# Side-chain mutations in a nanobody designed against a bacterial EndoU domain

The site on this EndoU nuclease domain-containing protein from Bacillota posed a mixed chemical problem. Its helices and loops placed hydrophobic side chains among charged and polar groups, so a binder had to cover the former without leaving the latter buried and unpaired. All structures and binding outcomes described here came from computation, and none was measured.

Target sequence: MLKILRIALKHILEGEINKRGKAVGFHYEGFPTTKGSVIEGTKSIPDDLGVYTGKVEVSGIPKISNGGQSTFFPGNWTSQDVVDAINEAYVNKTFVRGNTYIGTLSTGMKIEMFIDQCGNIISAYPKF

Starting nanobody (VHH): EVQLVESGGGLVQAGGSLRLSCVASGITISKRFMAWYRQPPGNERDWVATIYDDFTLYADSVKGRFTVSRDNAKNTLYLQMNSLEPEDTATYYCWDDSTKIWGQGTLVTVSS

Co-folded model of the target and the binder:
Amino acid sequence: MLKILRIALKHILEGEINKRGKAVGFHYEGFPTTKGSVIEGTKSIPDDLGVYTGKVEVSGIPKISNGGQSTFFPGNWTSQDVVDAINEAYVNKTFVRGNTYIGTLSTGMKIEMFIDQCGNIISAYPKF
Amino acid sequence: EVQLVESGGGLVQAGGSLRLSCVASGITISKRFMAWYRQPPGNERDWVATIYDDFTLYADSVKGRFTVSRDNAKNTLYLQMNSLEPEDTATYYCWDDSTKIWGQGTLVTVSS
């Protein structure tokens, strides 16, 4: 369980610059980091589960995919809540397409996950 | 009141070792999501290591050299630092995820 998240944790909590030089990840603002940040004024109003969007930079490089946006876990969550939510979604996951899976939490929150052929979570984030 | 108090910093020669301690009060550290950060002189505070339950994760720059652990009986988080390099010179901070509280920091200086 925790081994499955090990690969994704830095990606989700800090964001990364991938080998092609692109900013990827960053889906939770509650973990202190100098890498990922949300561009001022771009945050959406959170939904009833606390999920929101915002335009992202990682190490000063704007994200380009998904219109420059990331979808974020609720701001009032702890990092432990993020890990526990992803693990719950992984246990309850349903195949969508390619490497993409969706799990639904008992709260009704949907979490989309990218899972490689070895079963490792590459990325995970809330989905509306 | 929740407090985190770091100690064990000091001056050490390159290649040496130090163990930092973070004594917690007002919380019980068992199984908590906690982390070590460091702030090099003139730079921003960077993540070093995380522990939660028995899971540990390290920044690439310290992997294999640093070990995070805890002693629940002493309510203390540790950072064992081996094979120290001048680039490890920084103020080291303990951080608790659920309270978002930082310790005061302990200075580590690694001379060449």

Residues were numbered sequentially along each chain, without an antibody numbering scheme. Every mutation was made in the nanobody, and each mutant was compared with its parent, the best design up to that point.

## D97->S

D97->S, in CDR3, was predicted to diminish binding sharply. The parent's aspartate lay against target T78 and S79, hydrogen bonding to the S79 side chain and the backbone of S79 and Q80. The mutant could not be placed reliably, perhaps because a short, neutral serine could not replace those bonds.

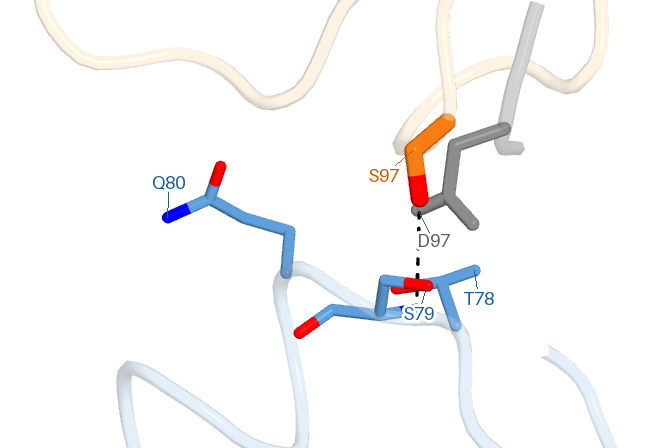
D97->S near target T78, S79 and Q80, with the old side chain gray, the new one orange and target residues blue. Each close-up shows one of several predicted models, with close polar atoms joined by dashes; the text counts only contacts that most of the models share.

## D97->Y and S98->N

Together, D97->Y and S98->N underperformed badly in silico. Tyrosine replaced the bonded carboxylate with a bulky ring, while the neighboring CDR3 serine had only grazed target T78. No dependable binding mode emerged, and the two effects could not be separated.

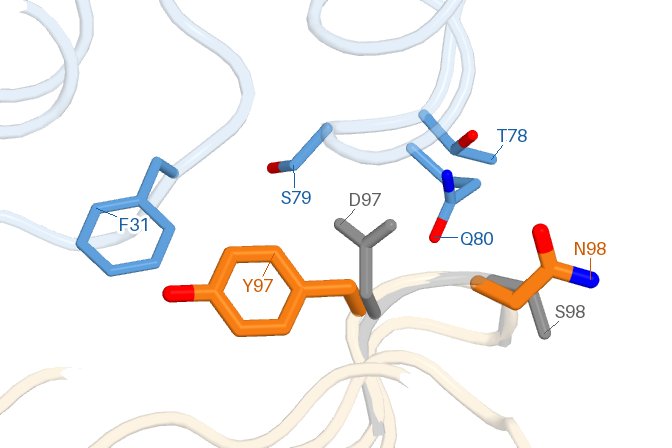
D97->Y and S98->N, laid onto the parent's pose near target F31, T78, S79 and Q80.

## D97->T

D97->T was expected to reduce affinity greatly. Threonine merely brushed target Q80, and the nanobody shifted. Its F33 gained contacts, but its framework lost a hydrogen bond from Y37 to target P32 and a salt bridge from D60 to target K10. Again, a hydroxyl seemed a poor substitute for a carboxylate.

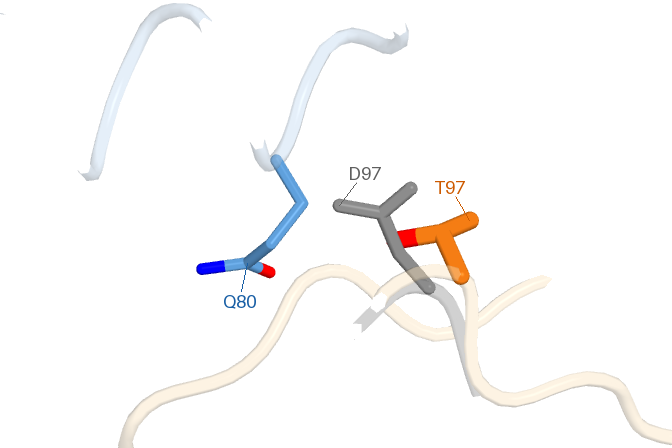
D97->T near target Q80, with the parent laid onto the new pose.

## F33->W

In CDR1, F33->W was expected to hurt considerably. Phenylalanine had rested against target F31, S79 and Q80. Tryptophan reached target L9 and V83 and hydrogen bonded to Q80, but left F31, while nanobody D97 lost its bond to the Q80 backbone. Those losses may have outweighed the gains.

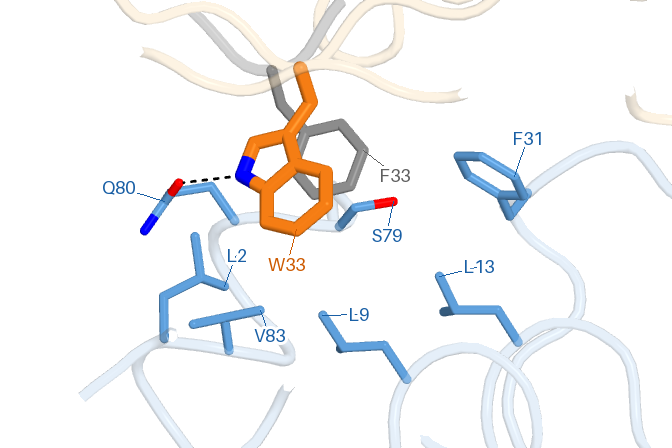
F33->W among target L9, L13, F31, S79, Q80 and V83.

## F33->I

Predicted binding fell steeply with F33->I, and the model found no trustworthy placement. Isoleucine was hydrophobic too, but probably lacked the broad face needed to span target F31, S79 and Q80.

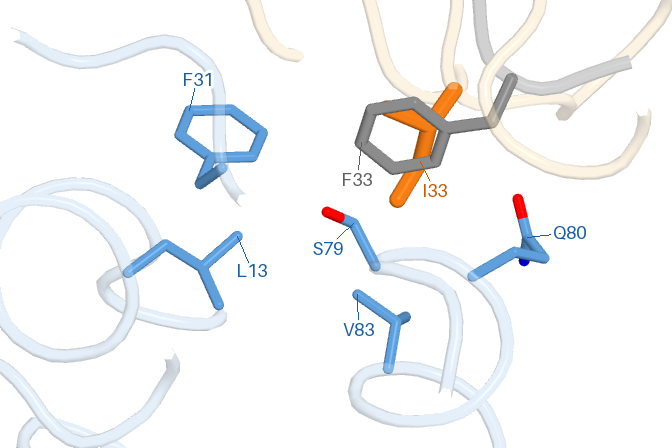
F33->I beside target L13, F31, S79, Q80 and V83.

## L57->F

L57->F, in CDR2, was predicted to boost binding. Leucine had contacted only target L9, whereas phenylalanine also reached K10, E14 and F31. The pose shifted, bringing nanobody F33 against target L13 and V83 at the cost of some framework contacts, including the Y37 bond to target P32. The larger ring plausibly bridged the helix and the F31 loop. This mutant became the parent.

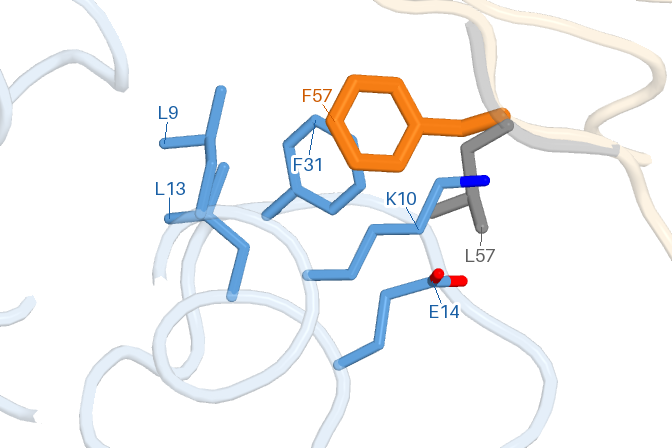
L57->F among target L9, K10, L13, E14 and F31, with the parent laid onto the new pose.

## F57->Y

F57->Y underperformed its parent in silico. In a shifted pose, tyrosine kept target L9, met R6 and hydrogen bonded to the I7 backbone, but abandoned K10, E14 and F31. The added hydroxyl may have been unsuited to the space that phenylalanine filled.

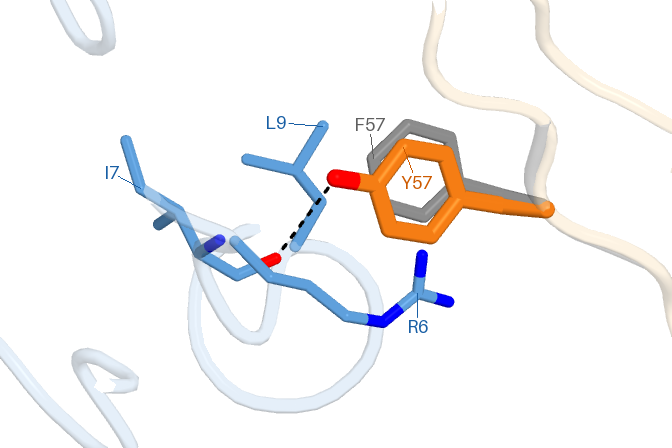
F57->Y near target R6, I7 and L9, with the parent laid onto the new pose.

## D53->K

D53->K left predicted affinity about the same. This CDR2 aspartate had touched target L2, while lysine made no lasting contact. Tolerance of a charge reversal suggested a peripheral position, and the parent was retained.

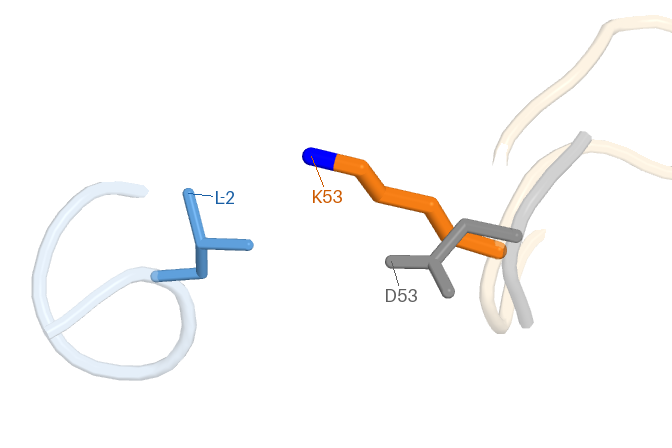
D53->K near target L2.

## D53->R and S98->N

The pair D53->R and S98->N made little difference in silico and was not kept. Arginine gave up the contact with target L2, and asparagine skimmed target Q80 just as serine had. This hinted that tyrosine at nanobody position 97 had been the main liability in the earlier S98->N pairing.

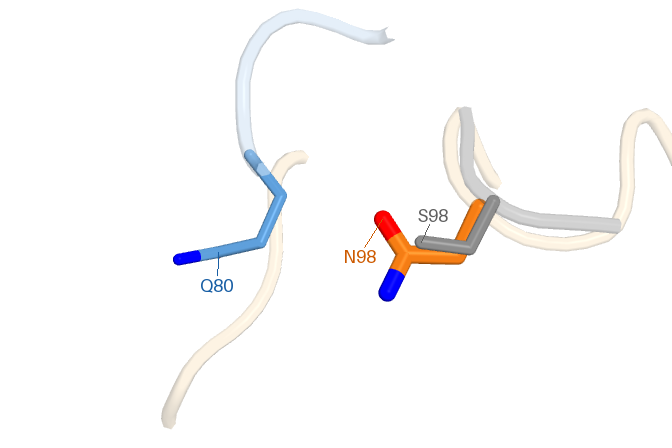
S98->N near target Q80.

## F33->Q

F33->Q was expected to reduce affinity. The parent's ring contacted target L13, F31, S79, Q80 and V83. Glutamine instead touched target L9 and hydrogen bonded to the I7 and L9 backbone in a different pose. A flexible amide apparently could not hold the ring's place.

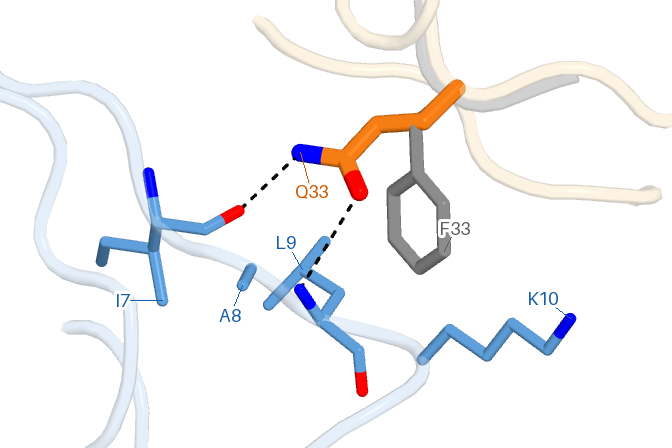
F33->Q near target I7, A8, L9 and K10, with the parent laid onto the new pose.

## F33->Y

A large drop in predicted binding followed F33->Y. No reliable complex was obtained, so contacts could not explain it. The hydroxyl might have lacked room or a partner near target L13, F31 and V83.

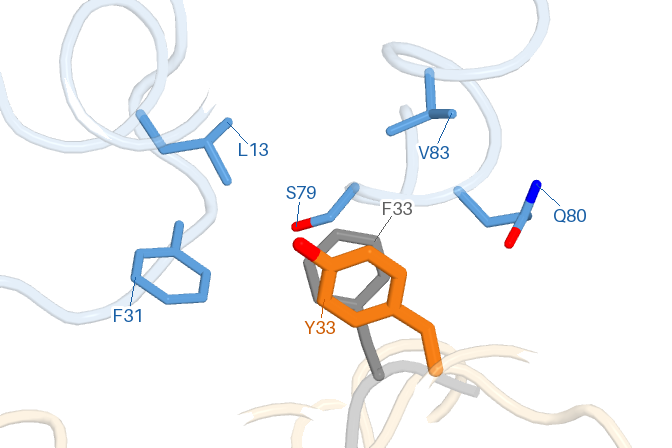
F33->Y beside target L13, F31, S79, Q80 and V83.

## F33->W and F57->I

Combining F33->W with F57->I was expected to hurt severely. Tryptophan hydrogen bonded to target Q80 but lost L13 and F31, and isoleucine kept none of phenylalanine's contacts. Nanobody Y52 also left target L9 and V83, and the backbone of nanobody T56 lost its bond to target K10. Neither mutated residue now covered target F31, a possible reason for the decline.

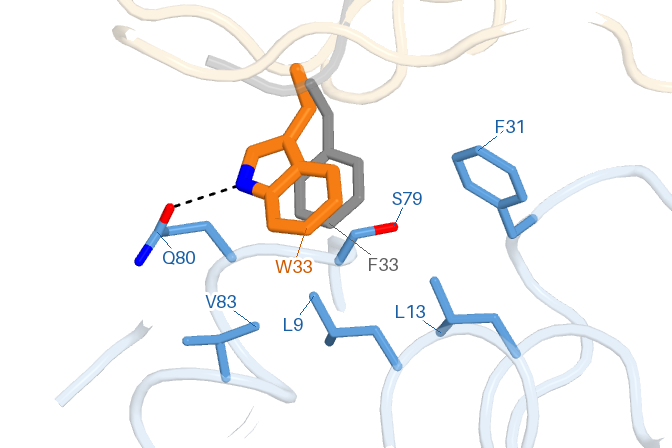
F33->W among target L9, L13, F31, S79, Q80 and V83.

## Y52->L and D97->N

The Y52->L and D97->N mutant underperformed by a wide margin in silico, with no credible binding mode. It lacked both the CDR2 ring that lay against target L9 and V83 and the charge beside target S79. Either loss could have been responsible.

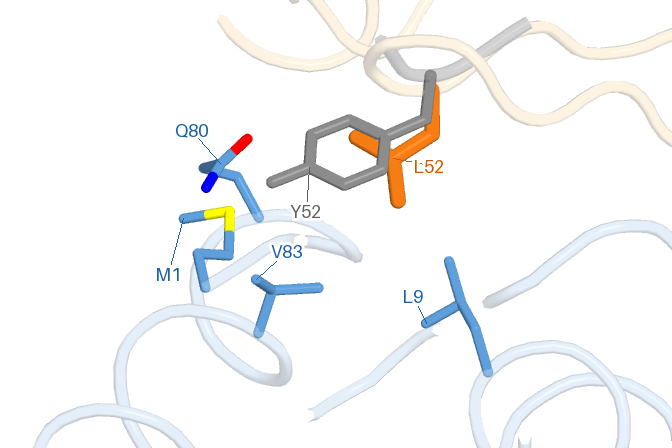
Y52->L, laid onto the parent's pose near target M1, L9, Q80 and V83.

## Y52->W

Y52->W was predicted to diminish binding. Tryptophan kept target V83 and gained a hydrogen bond to Q80, but lost L9. As the pose shifted, nanobody F55 also left target L9 and nanobody W47 left target P32 and T33. New framework and CDR3 contacts apparently did not compensate.

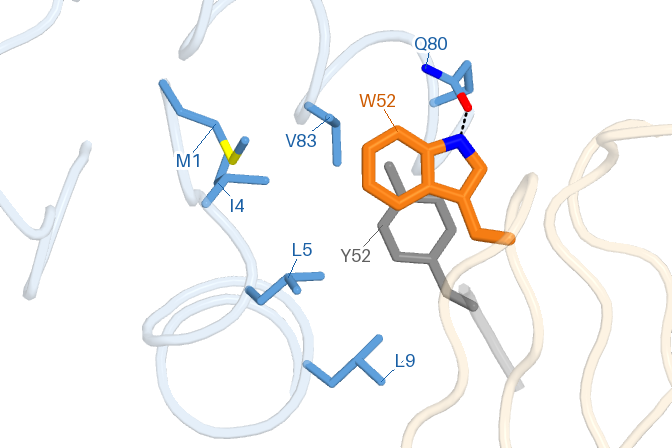
Y52->W near target M1, I4, L5, L9, Q80 and V83.

## F57->L and D97->Q

F57->L with D97->Q was expected to reduce affinity drastically. The mutant gave up both the ring spanning target L9, K10, E14 and F31 and the carboxylate bonded to target S79, and its placement was uncertain. Leucine had accompanied a defined pose in the starting design, which cast suspicion on glutamine without isolating it.

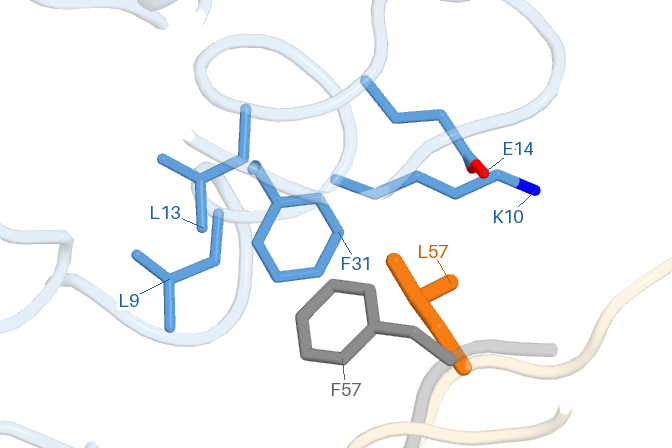
F57->L beside target L9, K10, L13, E14 and F31.

## F33->W and F55->L

F33->W together with F55->L outperformed the parent in silico. Tryptophan gave up target V83 but hydrogen bonded to Q80 while keeping L13, S79 and, unlike in earlier mutants, F31. In CDR2, leucine retained target L9 but not R6. Nanobody W47 gained target F31, although nanobody F57 lost target L9 and D97 lost its bond to the target S79 backbone.

The residues at nanobody positions 55 and 57 may have let the indole settle differently, but neither mutation alone could be credited. Both were carried forward.

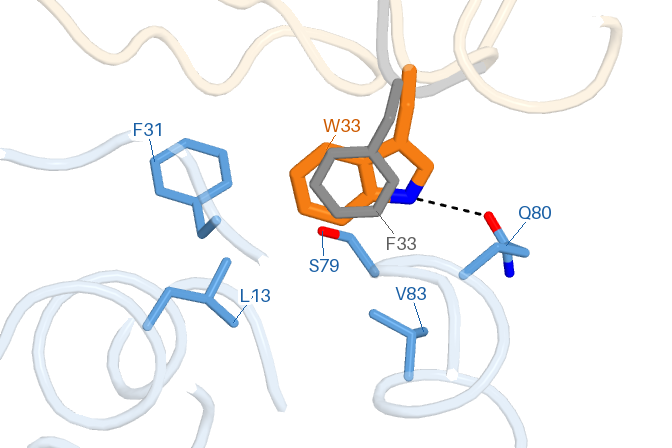
F33->W among target L13, F31, S79, Q80 and V83.

## W33->S

W33->S was expected to hurt greatly, and the complex could no longer be modelled with confidence. Serine was presumably too small to replace an indole that covered target L13, F31, S79 and Q80.

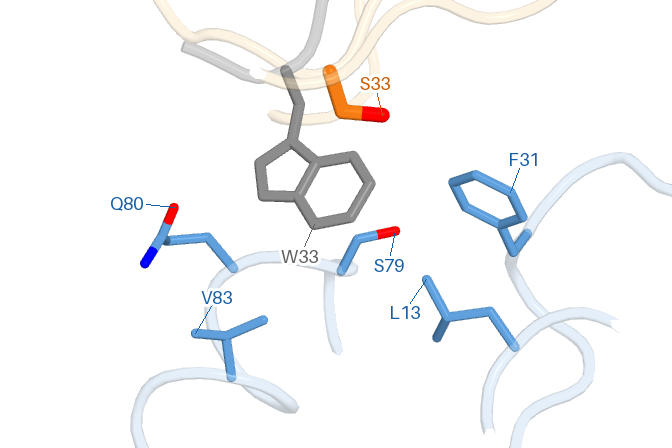
W33->S beside target L13, F31, S79, Q80 and V83.

## D97->E

D97->E was expected to enhance affinity. In this parent, aspartate made only glancing contact with target T78 and S79. Glutamate lay against both and restored hydrogen bonds to the S79 side chain and the S79 and Q80 backbone. Its extra methylene probably returned the carboxylate to the start of that helix, where free backbone NH groups typically welcome a negative charge. The mutant became the parent.

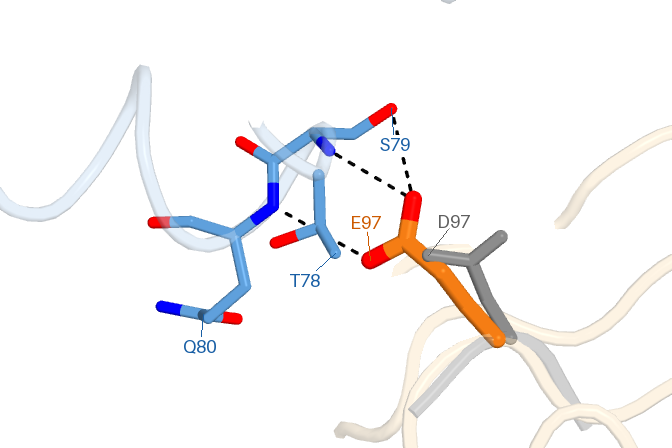
D97->E near target T78, S79 and Q80.

## T56->V

T56->V, in CDR2, had no appreciable effect on predicted binding. Both residues hydrogen bonded to target K10 through their own backbone, so the threonine hydroxyl appeared dispensable. The parent was retained.

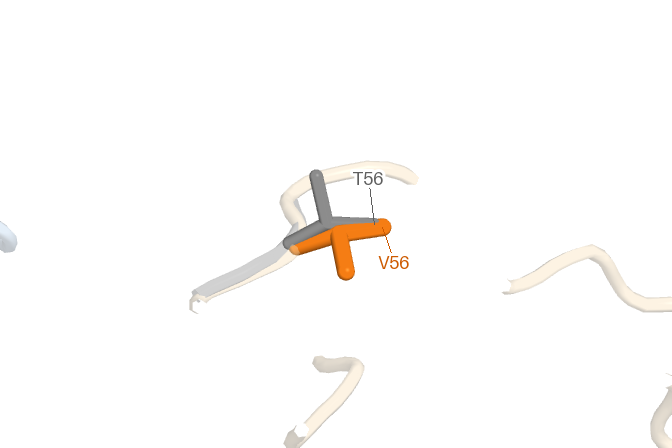
T56->V, with no target residue close enough to be drawn.

## What the predictions favored

The best design carried F33->W, F55->L, L57->F and D97->E. It far outperformed the starting nanobody in silico, with a confidently modelled interface.

Final sequence: EVQLVESGGGLVQAGGSLRLSCVASGITISKRWMAWYRQPPGNERDWVATIYDDLTFYADSVKGRFTVSRDNAKNTLYLQMNSLEPEDTATYYCWDESTKIWGQGTLVTVSS

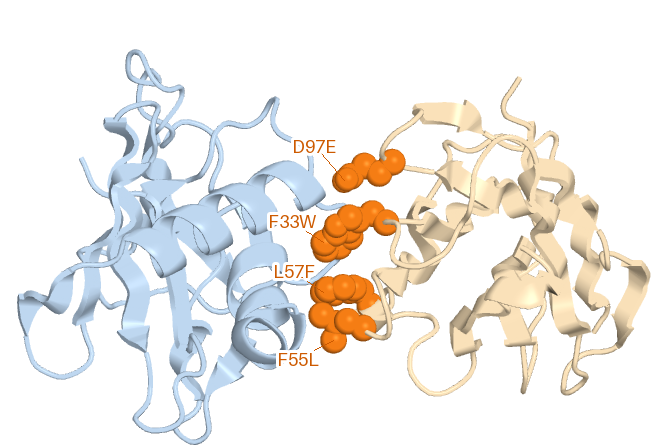
The whole final complex, with the target pale blue, the nanobody pale orange and side chains differing from the start as orange spheres.

The predictions favored aromatic cover over the target's hydrophobic patch. Nanobody F57 and W33 shared target L13 and F31, while Y52 lay against target L2, L9 and V83, and framework W47 covered the target loop from F31 to T34. Position 33 suited phenylalanine or tryptophan, the latter succeeding only alongside L55 and F57. Nanobody positions 53, 56 and 98 tolerated the mutations tried.

At nanobody position 97, the predictions favored a carboxylate able to reach the target S79 and Q80 backbone, and every mutant with a neutral residue there fared much worse. They also argued against small, aliphatic or amide side chains at nanobody position 33, tyrosine at 33 or 57, tryptophan at 52, and new hydrogen bonds gained at the expense of hydrophobic cover.